# A nanobody against an archaeal lipoate–protein ligase

The surface covered by this nanobody is formed by several strands, their connecting loops and the edge of a helix in an archaeal lipoate–protein ligase, possibly a single domain of the enzyme. It mixes aromatic and aliphatic side chains with polar and acidic ones.

Target sequence: MVNTKVELHNGSIISVQFTGDFFLHPEELIETIESSLIGKRLGDDDLAQTIDHVLQGHNAQLIGASAQDFARVIMEASQ

Starting nanobody: QVQLVESGGGLVQAGGSLRLSCAASGLWLEPNWWGWFRQAPGKEREFVAAINKWHEIMYADSVKGRFTISRDNSKNTQYLQMNSLKPEDTAVYYCAAPWQIRSWNIPRNLYWGQGTQVTVSS

The predicted pose of the binder on its target:
């Protein structure tokens, strides 16, 4: 399960935090994921691809959630 | 907070079997996912297996068909049955669970046990 706290300005992410019941290793990558989303625009940018690029670029192990789950909860929180 | 204690490691011949246990104690909230990671000397920790509270299971490809994960929520314990063990399975095995308490000010890392050594001789 993934939860998020997101702040937007004109449809752009200015801050985001994730919590939840999932494995992420290395655990520190959660902050890198959160930073990578700052400045992205809802509807214009592919948030899931942005997150997946961070995971693949750091050879991360993510269990119990997916990049699409993270993107979905951002979109849900923004409605 | 939560303590995870592994047991059941040891020395075994190739082709043999071991059963690992992970007991949870402390301020335990039933985790959605429980799992195992392992770390061989000089290598990074790698995922082995995990099970959720609905008994959905994930295995690393290297252990599929040989390892079986299960959980007994009445005992706050999870088990890893390891069959057909190979020398490359030699590692310290760590039980892990995600954070159960949601707080934006608490680290979002896994709880880790202290590890149990598994040594598979050829």
């Amino acid at each position: 399960m993934v939860n998020t706290k997101v702040e937007l300005h004109n449809g752009s992410i200015i801050s985001v935090q994730f919590t939840g019941d999932f494995f992420l290793h290395p655990e520190e990558l959660i902050e890198t994921i959160e930073s990578s989303l700052i400045g992205k625009r809802l509807g214009d940018d592919d948030l899931a691809q942005t997150i997946d690029h961070v995971l693949q670029g750091h050879n991360a192990q993510l269990i119990g959630a997916s990049a699409q789950d993270f993107a979905r909860v951002i979109m849900e929180a923004s409605q | 907070q939560v303590q995870l204690v592994e047991s059941g490691g040891g020395l075994v011949q190739a082709g043999g079997s071991l059963r690992l246990s992970c007991a949870a104690s402390g301020l335990w909230l039933e985790p959605n996912w429980w799992g195992w990671f392992r770390q061989a000397p000089g290598k990074e920790r790698e995922f082995v297996a995990a099970i959720n509270k609905w008994h959905e299971i994930m295995y690393a490809d290297s252990v599929k068909g040989r390892f079986t994960i299960s959980r007994d929520n009445s005992k706050n314990t999870q088990y890893l049955q390891m069959n057909s063990l190979k020398p490359e399975d030699t590692a310290v095995y760590y039980c892990a669970a995600p954070w159960q308490i949601r707080s934006w000010n608490i680290p979002r890392n896994l709880y880790w046990g202290q590890g149990t050594q598994v040594t598979v001789s050829s």

Residues are numbered sequentially along each chain, without an antibody numbering scheme. All structures and outcomes were computed rather than measured, with each effect on binding judged from a model's assessment of the predicted interface. Each trial mutated the running best and was compared with it.

## Trial 1: R to Y at position 108

The binder's R108 lay in CDR3. Its contacts were unknown, because the starting design could not be placed reliably on the target.

With tyrosine, predicted binding was far stronger, and this variant became the running best. Y108 rested against the target's F22, L24, E27 and I30 and hydrogen-bonded to the backbone of F22 and L24. Tyrosine probably suited the site because its ring could cover nonpolar side chains while its hydroxyl reached the main chain.

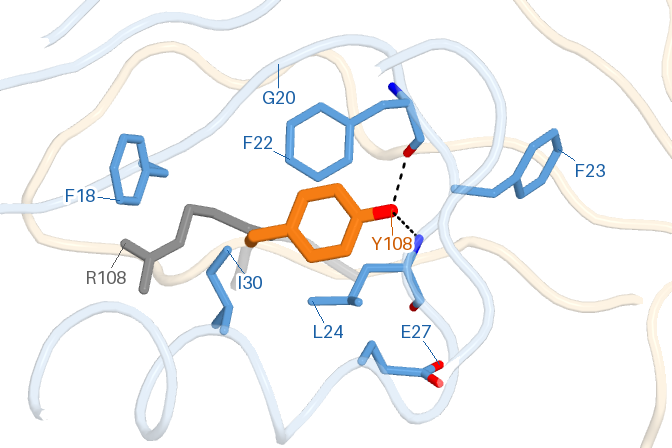
R to Y at position 108 near target F22, L24, E27 and I30, with the old side chain gray, the new one orange and target residues blue. Only one of the repeated predictions is pictured each time, with dashes for its possible hydrogen bonds; only those that persist from model to model count as bonds in the text.

## Trial 2: A to W at position 97 and W to F at position 104

In CDR3, A97 grazed the target's F23, while W104 lay across the target's N3, T4, K5, Q17 and T19.

The double mutant was expected to be a much weaker binder and was dropped. It had no dependable binding mode. Crowding at 97 or a smaller ring at 104 could have been responsible.

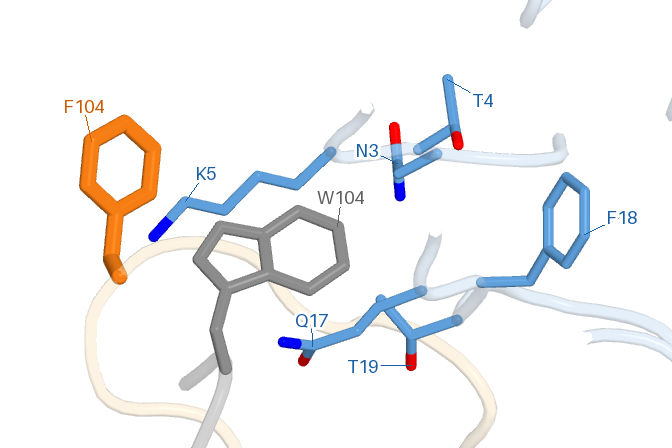
W to F at position 104, overlaid on the earlier pose, near target N3, K5, Q17 and T19.

## Trial 3: M to Y at position 58

M58, in CDR2, leaned on the target's I63.

Predicted binding was weaker, so methionine stayed. Y58 still met I63, and the binder's I101 gained contact with target D21, but framework residues R45 and F47 lost their backbone hydrogen bonds to target Q61. The rigid ring may have shifted the framework where flexible methionine had fitted.

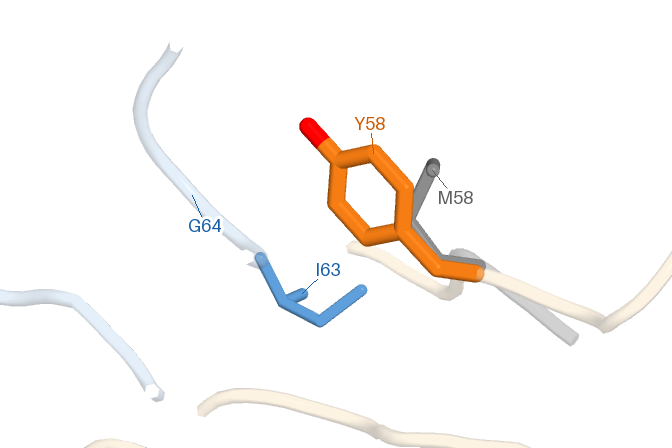
M to Y at position 58 beside target I63 and G64.

## Trial 4: W to G at position 104

This mutation alone removed the indole that covered the target's N3, T4, K5, Q17 and T19.

The variant was expected to be a weaker binder and was set aside. G104 made no lasting target contact, and the binder's R45 lost its backbone hydrogen bond to Q61. The broad ring probably helped hold CDR3 against these strands.

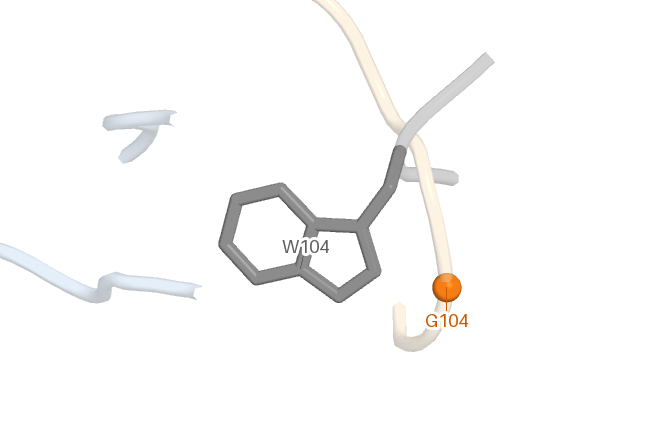
W to G at position 104, with the old binder overlaid on the new pose and no target residue close enough to draw.

## Trial 5: W to S at position 54 and R to E at position 102

Neither W54 in CDR2 nor R102 in CDR3 touched the target consistently.

Together the mutations gave stronger predicted binding, and both entered the running best. The new residues also lacked steady contacts, although the binder's Y108 now reached target T19. The contacts did not clearly explain the gain, and neither mutation could be credited alone.

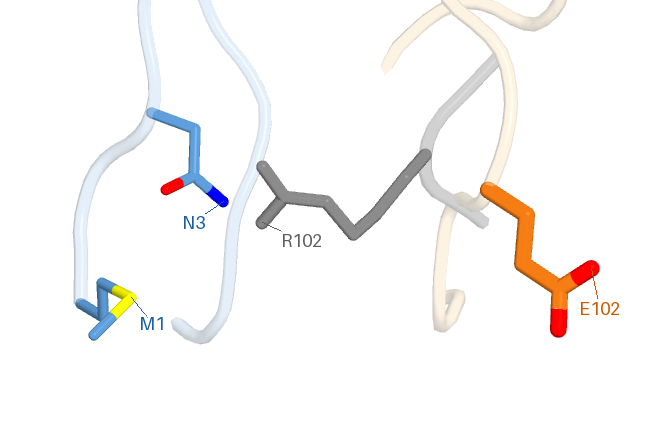
R to E at position 102, with target M1 and N3.

## Trial 6: N to L at position 52

N52, in CDR2, had no regular partner on the target.

Predicted binding was far weaker with leucine, which was not kept. The model could no longer place the binder with confidence. Target contacts offered no explanation, but asparagine may have supported the shape of its own loop.

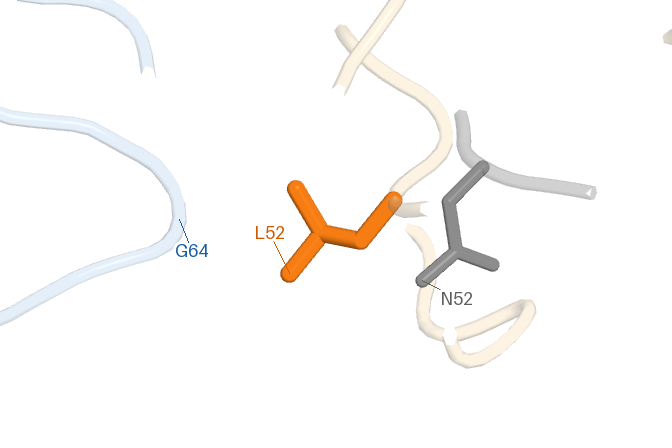
N to L at position 52, overlaid on the earlier pose, near target G64.

## Trial 7: P to K at position 98

The CDR3 residue P98 sat against the target's D21, F22 and F23.

The lysine variant was expected to be a much weaker binder, so proline remained. No reliable pose emerged. Although acidic D21 was nearby, a long, charged chain probably could not replace a compact ring that both stiffened the loop and fitted against phenylalanines.

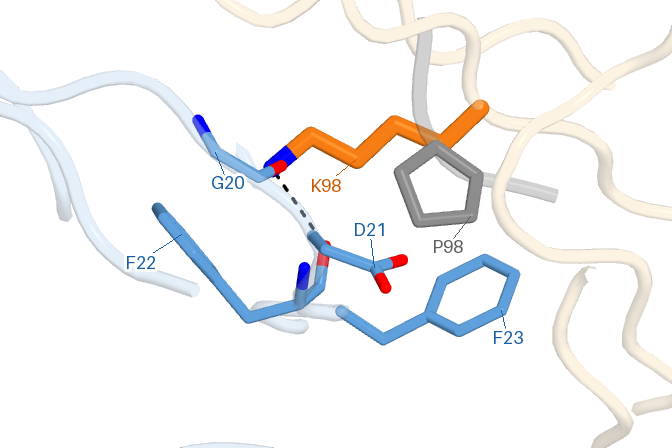
P to K at position 98 beside target D21, F22 and F23.

## Trial 8: W to P at position 33

W33, in CDR1, contacted the target's D21, F23 and G64 and made a backbone hydrogen bond to D21.

Proline made predicted binding far weaker and was discarded. The binder's position became uncertain, perhaps because proline forced an unsuitable backbone shape on CDR1.

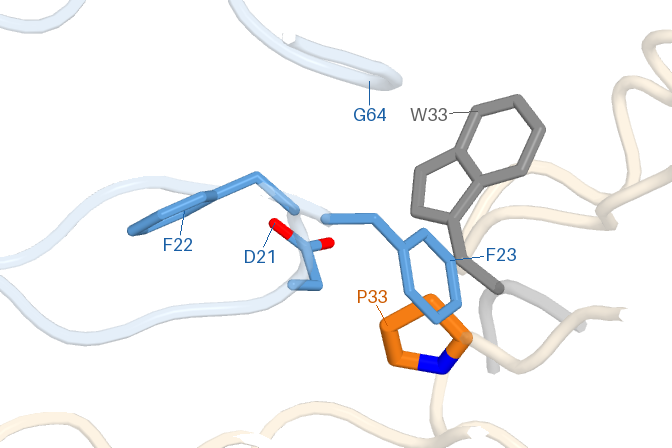
W to P at position 33 beside target D21, F23 and G64.

## Trial 9: W to K at position 104 and L to R at position 110

W104 covered its strand patch and, in the running best, also made a backbone hydrogen bond to target Q17. L110, in CDR3, touched the target's F23 and E27.

Predicted binding was much weaker, and neither mutation was retained. The complex had no well-defined arrangement. Both mutations replaced hydrophobic side chains with positive ones, plausibly costing nonpolar contact, but their effects were not separated.

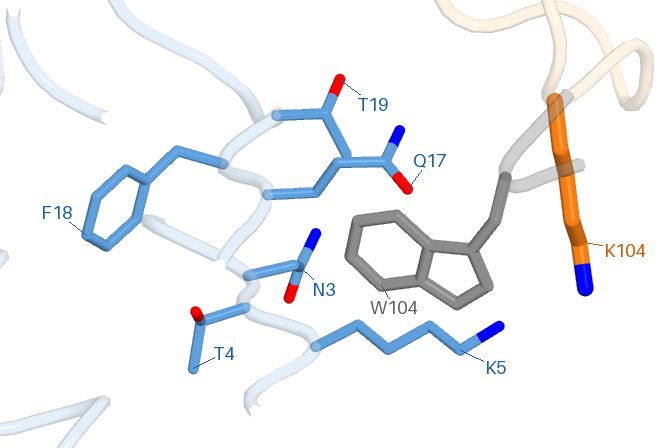
W to K at position 104, overlaid on the earlier pose, near target N3, K5, Q17 and T19.

## Trial 10: I to T at position 101 and Y to E at position 108

I101, in CDR3, brushed the target's T19. Y108 contacted target T19, F22, L24, E27 and I30 and hydrogen-bonded to the backbone of F22 and L24.

This pair was expected to make a far weaker binder and was dropped. No trustworthy pose remained. Glutamate would have brought negative charge to a largely nonpolar site beside E27, though threonine may also have contributed.

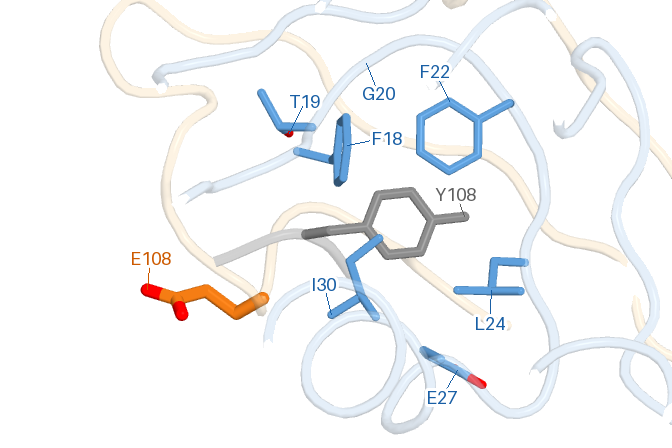
Y to E at position 108, overlaid on the earlier pose, near target F22, L24, E27 and I30.

## Trial 11: K to R at position 53

K53, in CDR2, made no persistent contact with the target.

Predicted binding was essentially unchanged, and the running best kept lysine. R53 found no steady partner either, as might be expected of a conservative exchange outside the interface.

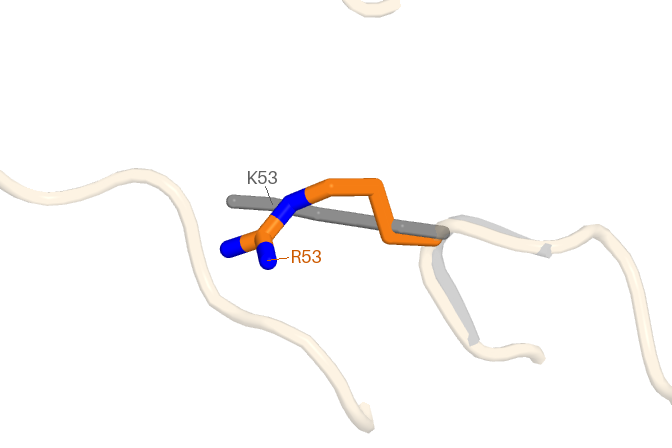
K to R at position 53, with no target residue close enough to draw.

## Trial 12: Y to F at position 108 and L to A at position 110

Y108 combined ring contacts with hydrogen bonds to the backbone of target F22 and L24, while L110 rested on target F23 and E27.

Predicted binding was far weaker, so both original residues stayed. F108 still touched F22, E27 and I30 but lost the hydrogen bonds and its contacts with T19 and L24. A110 made a backbone hydrogen bond to E27 but did not reach F23. Elsewhere, the binder's A96 met F23, while R45 lost its bond to Q61 and W112 left target H25. The missing hydroxyl, the shorter side chain at 110, or both may have loosened the fit.

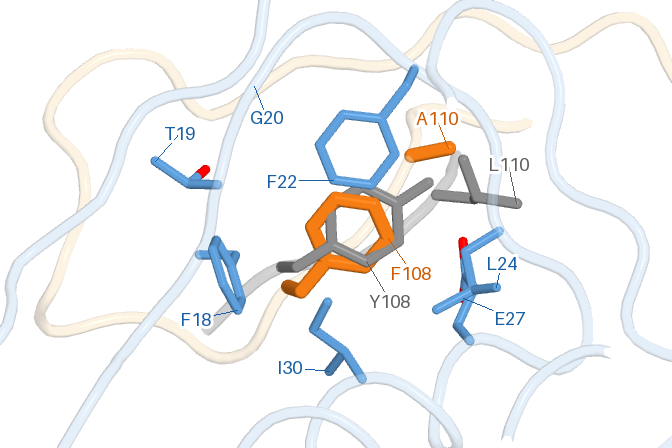
Y to F at position 108, made together with L to A at position 110, with target F22, L24, E27 and I30.

## Trial 13: A to P at position 97

A97, near the start of CDR3, made only glancing contact with the target's F23.

The variant was expected to be a much weaker binder and was not carried forward. It could not be docked reliably. Proline lacks an amide hydrogen and may have disturbed the strand leading into CDR3. Together with the tryptophan variant, this suggested that the position tolerated little change in shape.

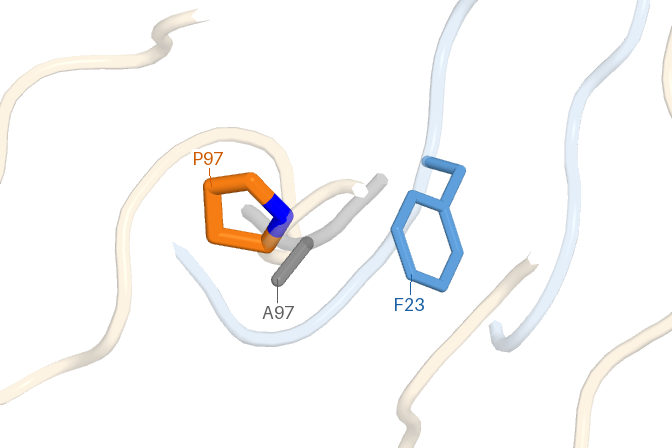
A to P at position 97 beside target F23.

## Trial 14: G to N at position 35 and L to Y at position 110

G35, in CDR1, lightly touched the target's F23, and L110 contacted both F23 and E27.

Predicted binding was far weaker, and the pair was rejected. The pose was uncertain. Both mutations added bulk around F23, so crowding was plausible, but it could not be assigned to either one.

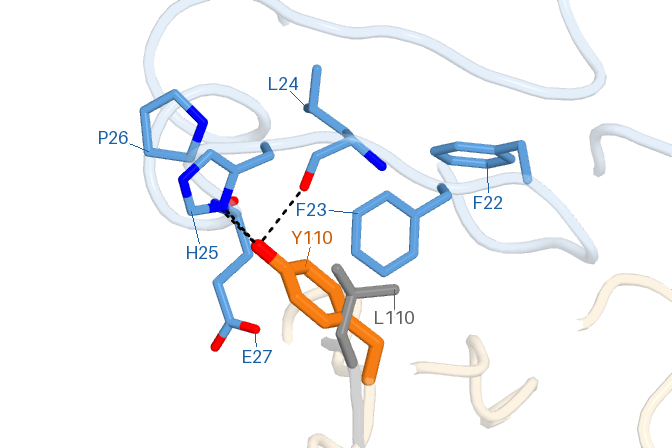
L to Y at position 110 near target F23, H25 and E27.

## Trial 15: W to A at position 33

W33 lay against the target's D21, F23 and G64, with a backbone hydrogen bond to D21.

The alanine variant was expected to be a stronger binder and became the running best. A33 kept contact with D21 and F23, and the binder's A96 also met F23. The hydrogen bond and G64 contact disappeared, as did the binder's N32 interactions with D21 and P98's contact with F22. These losses did not explain the gain. A methyl group may have let F23 settle better, without proline's backbone restriction.

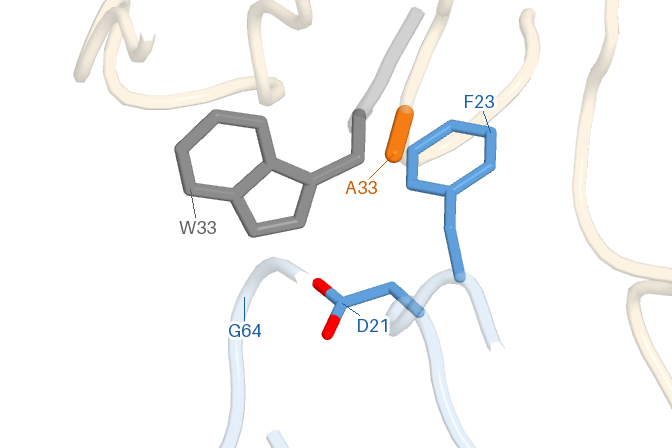
W to A at position 33 beside target D21, F23 and G64.

## Trial 16: A to Q at position 33

A33 touched the target's D21 and F23.

With glutamine, predicted binding was much weaker, so alanine stayed. No convincing pose was found. Size alone was an unlikely cause, since tryptophan had been accommodated. A polar amide was probably a poor neighbor for F23.

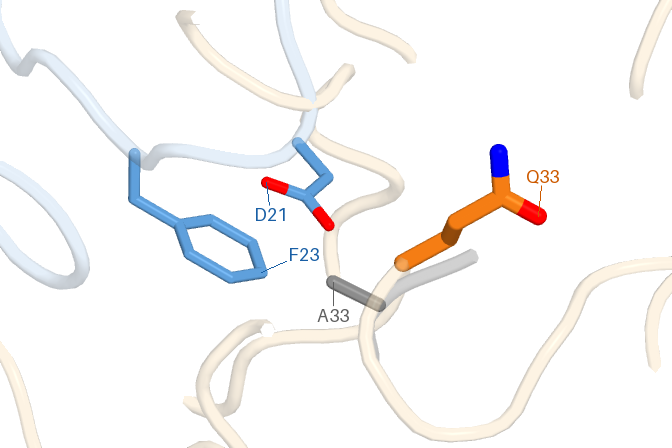
A to Q at position 33, overlaid on the earlier pose, beside target D21 and F23.

## The final design

The overall best came from trial 15. It carried W to A at position 33, W to S at position 54, R to E at position 102 and R to Y at position 108. Its interface was modelled with confidence, and it was expected to be a far stronger binder than the start.

Final nanobody: QVQLVESGGGLVQAGGSLRLSCAASGLWLEPNAWGWFRQAPGKEREFVAAINKSHEIMYADSVKGRFTISRDNSKNTQYLQMNSLKPEDTAVYYCAAPWQIESWNIPYNLYWGQGTQVTVSS

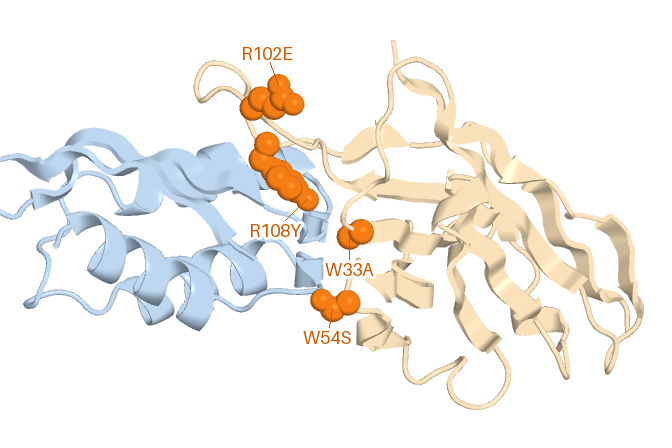
The final complex, with the target pale blue, the binder pale orange and side chains that differ from the start as orange spheres.

## What this target wants from a binder

The predictions favored a close, nonpolar enclosure for target F23, supplied by the binder's A33, F37, A50, A96, P98 and L110. They also favored tyrosine at 108, with a ring for target F22, L24, E27 and I30 and a hydroxyl for the backbone, and a broad tryptophan at 104 across the strands.

Flexible M58 suited target I63. The framework contributed too: R45 and F47 made backbone hydrogen bonds to target Q61, while W112 met H25 and hydrogen-bonded to E27. S54 and E102 were favored as a pair, for unclear reasons.

The predictions argued against proline at 33 or 97, glutamine at 33, lysine at 98, tyrosine at 58, glycine at 104 and leucine at 52, even though N52 had no steady target contact. Added bulk at 35 or 97, charge at 104, and replacement of Y108 or L110 also fared poorly, but only in double mutants, so those warnings were less certain.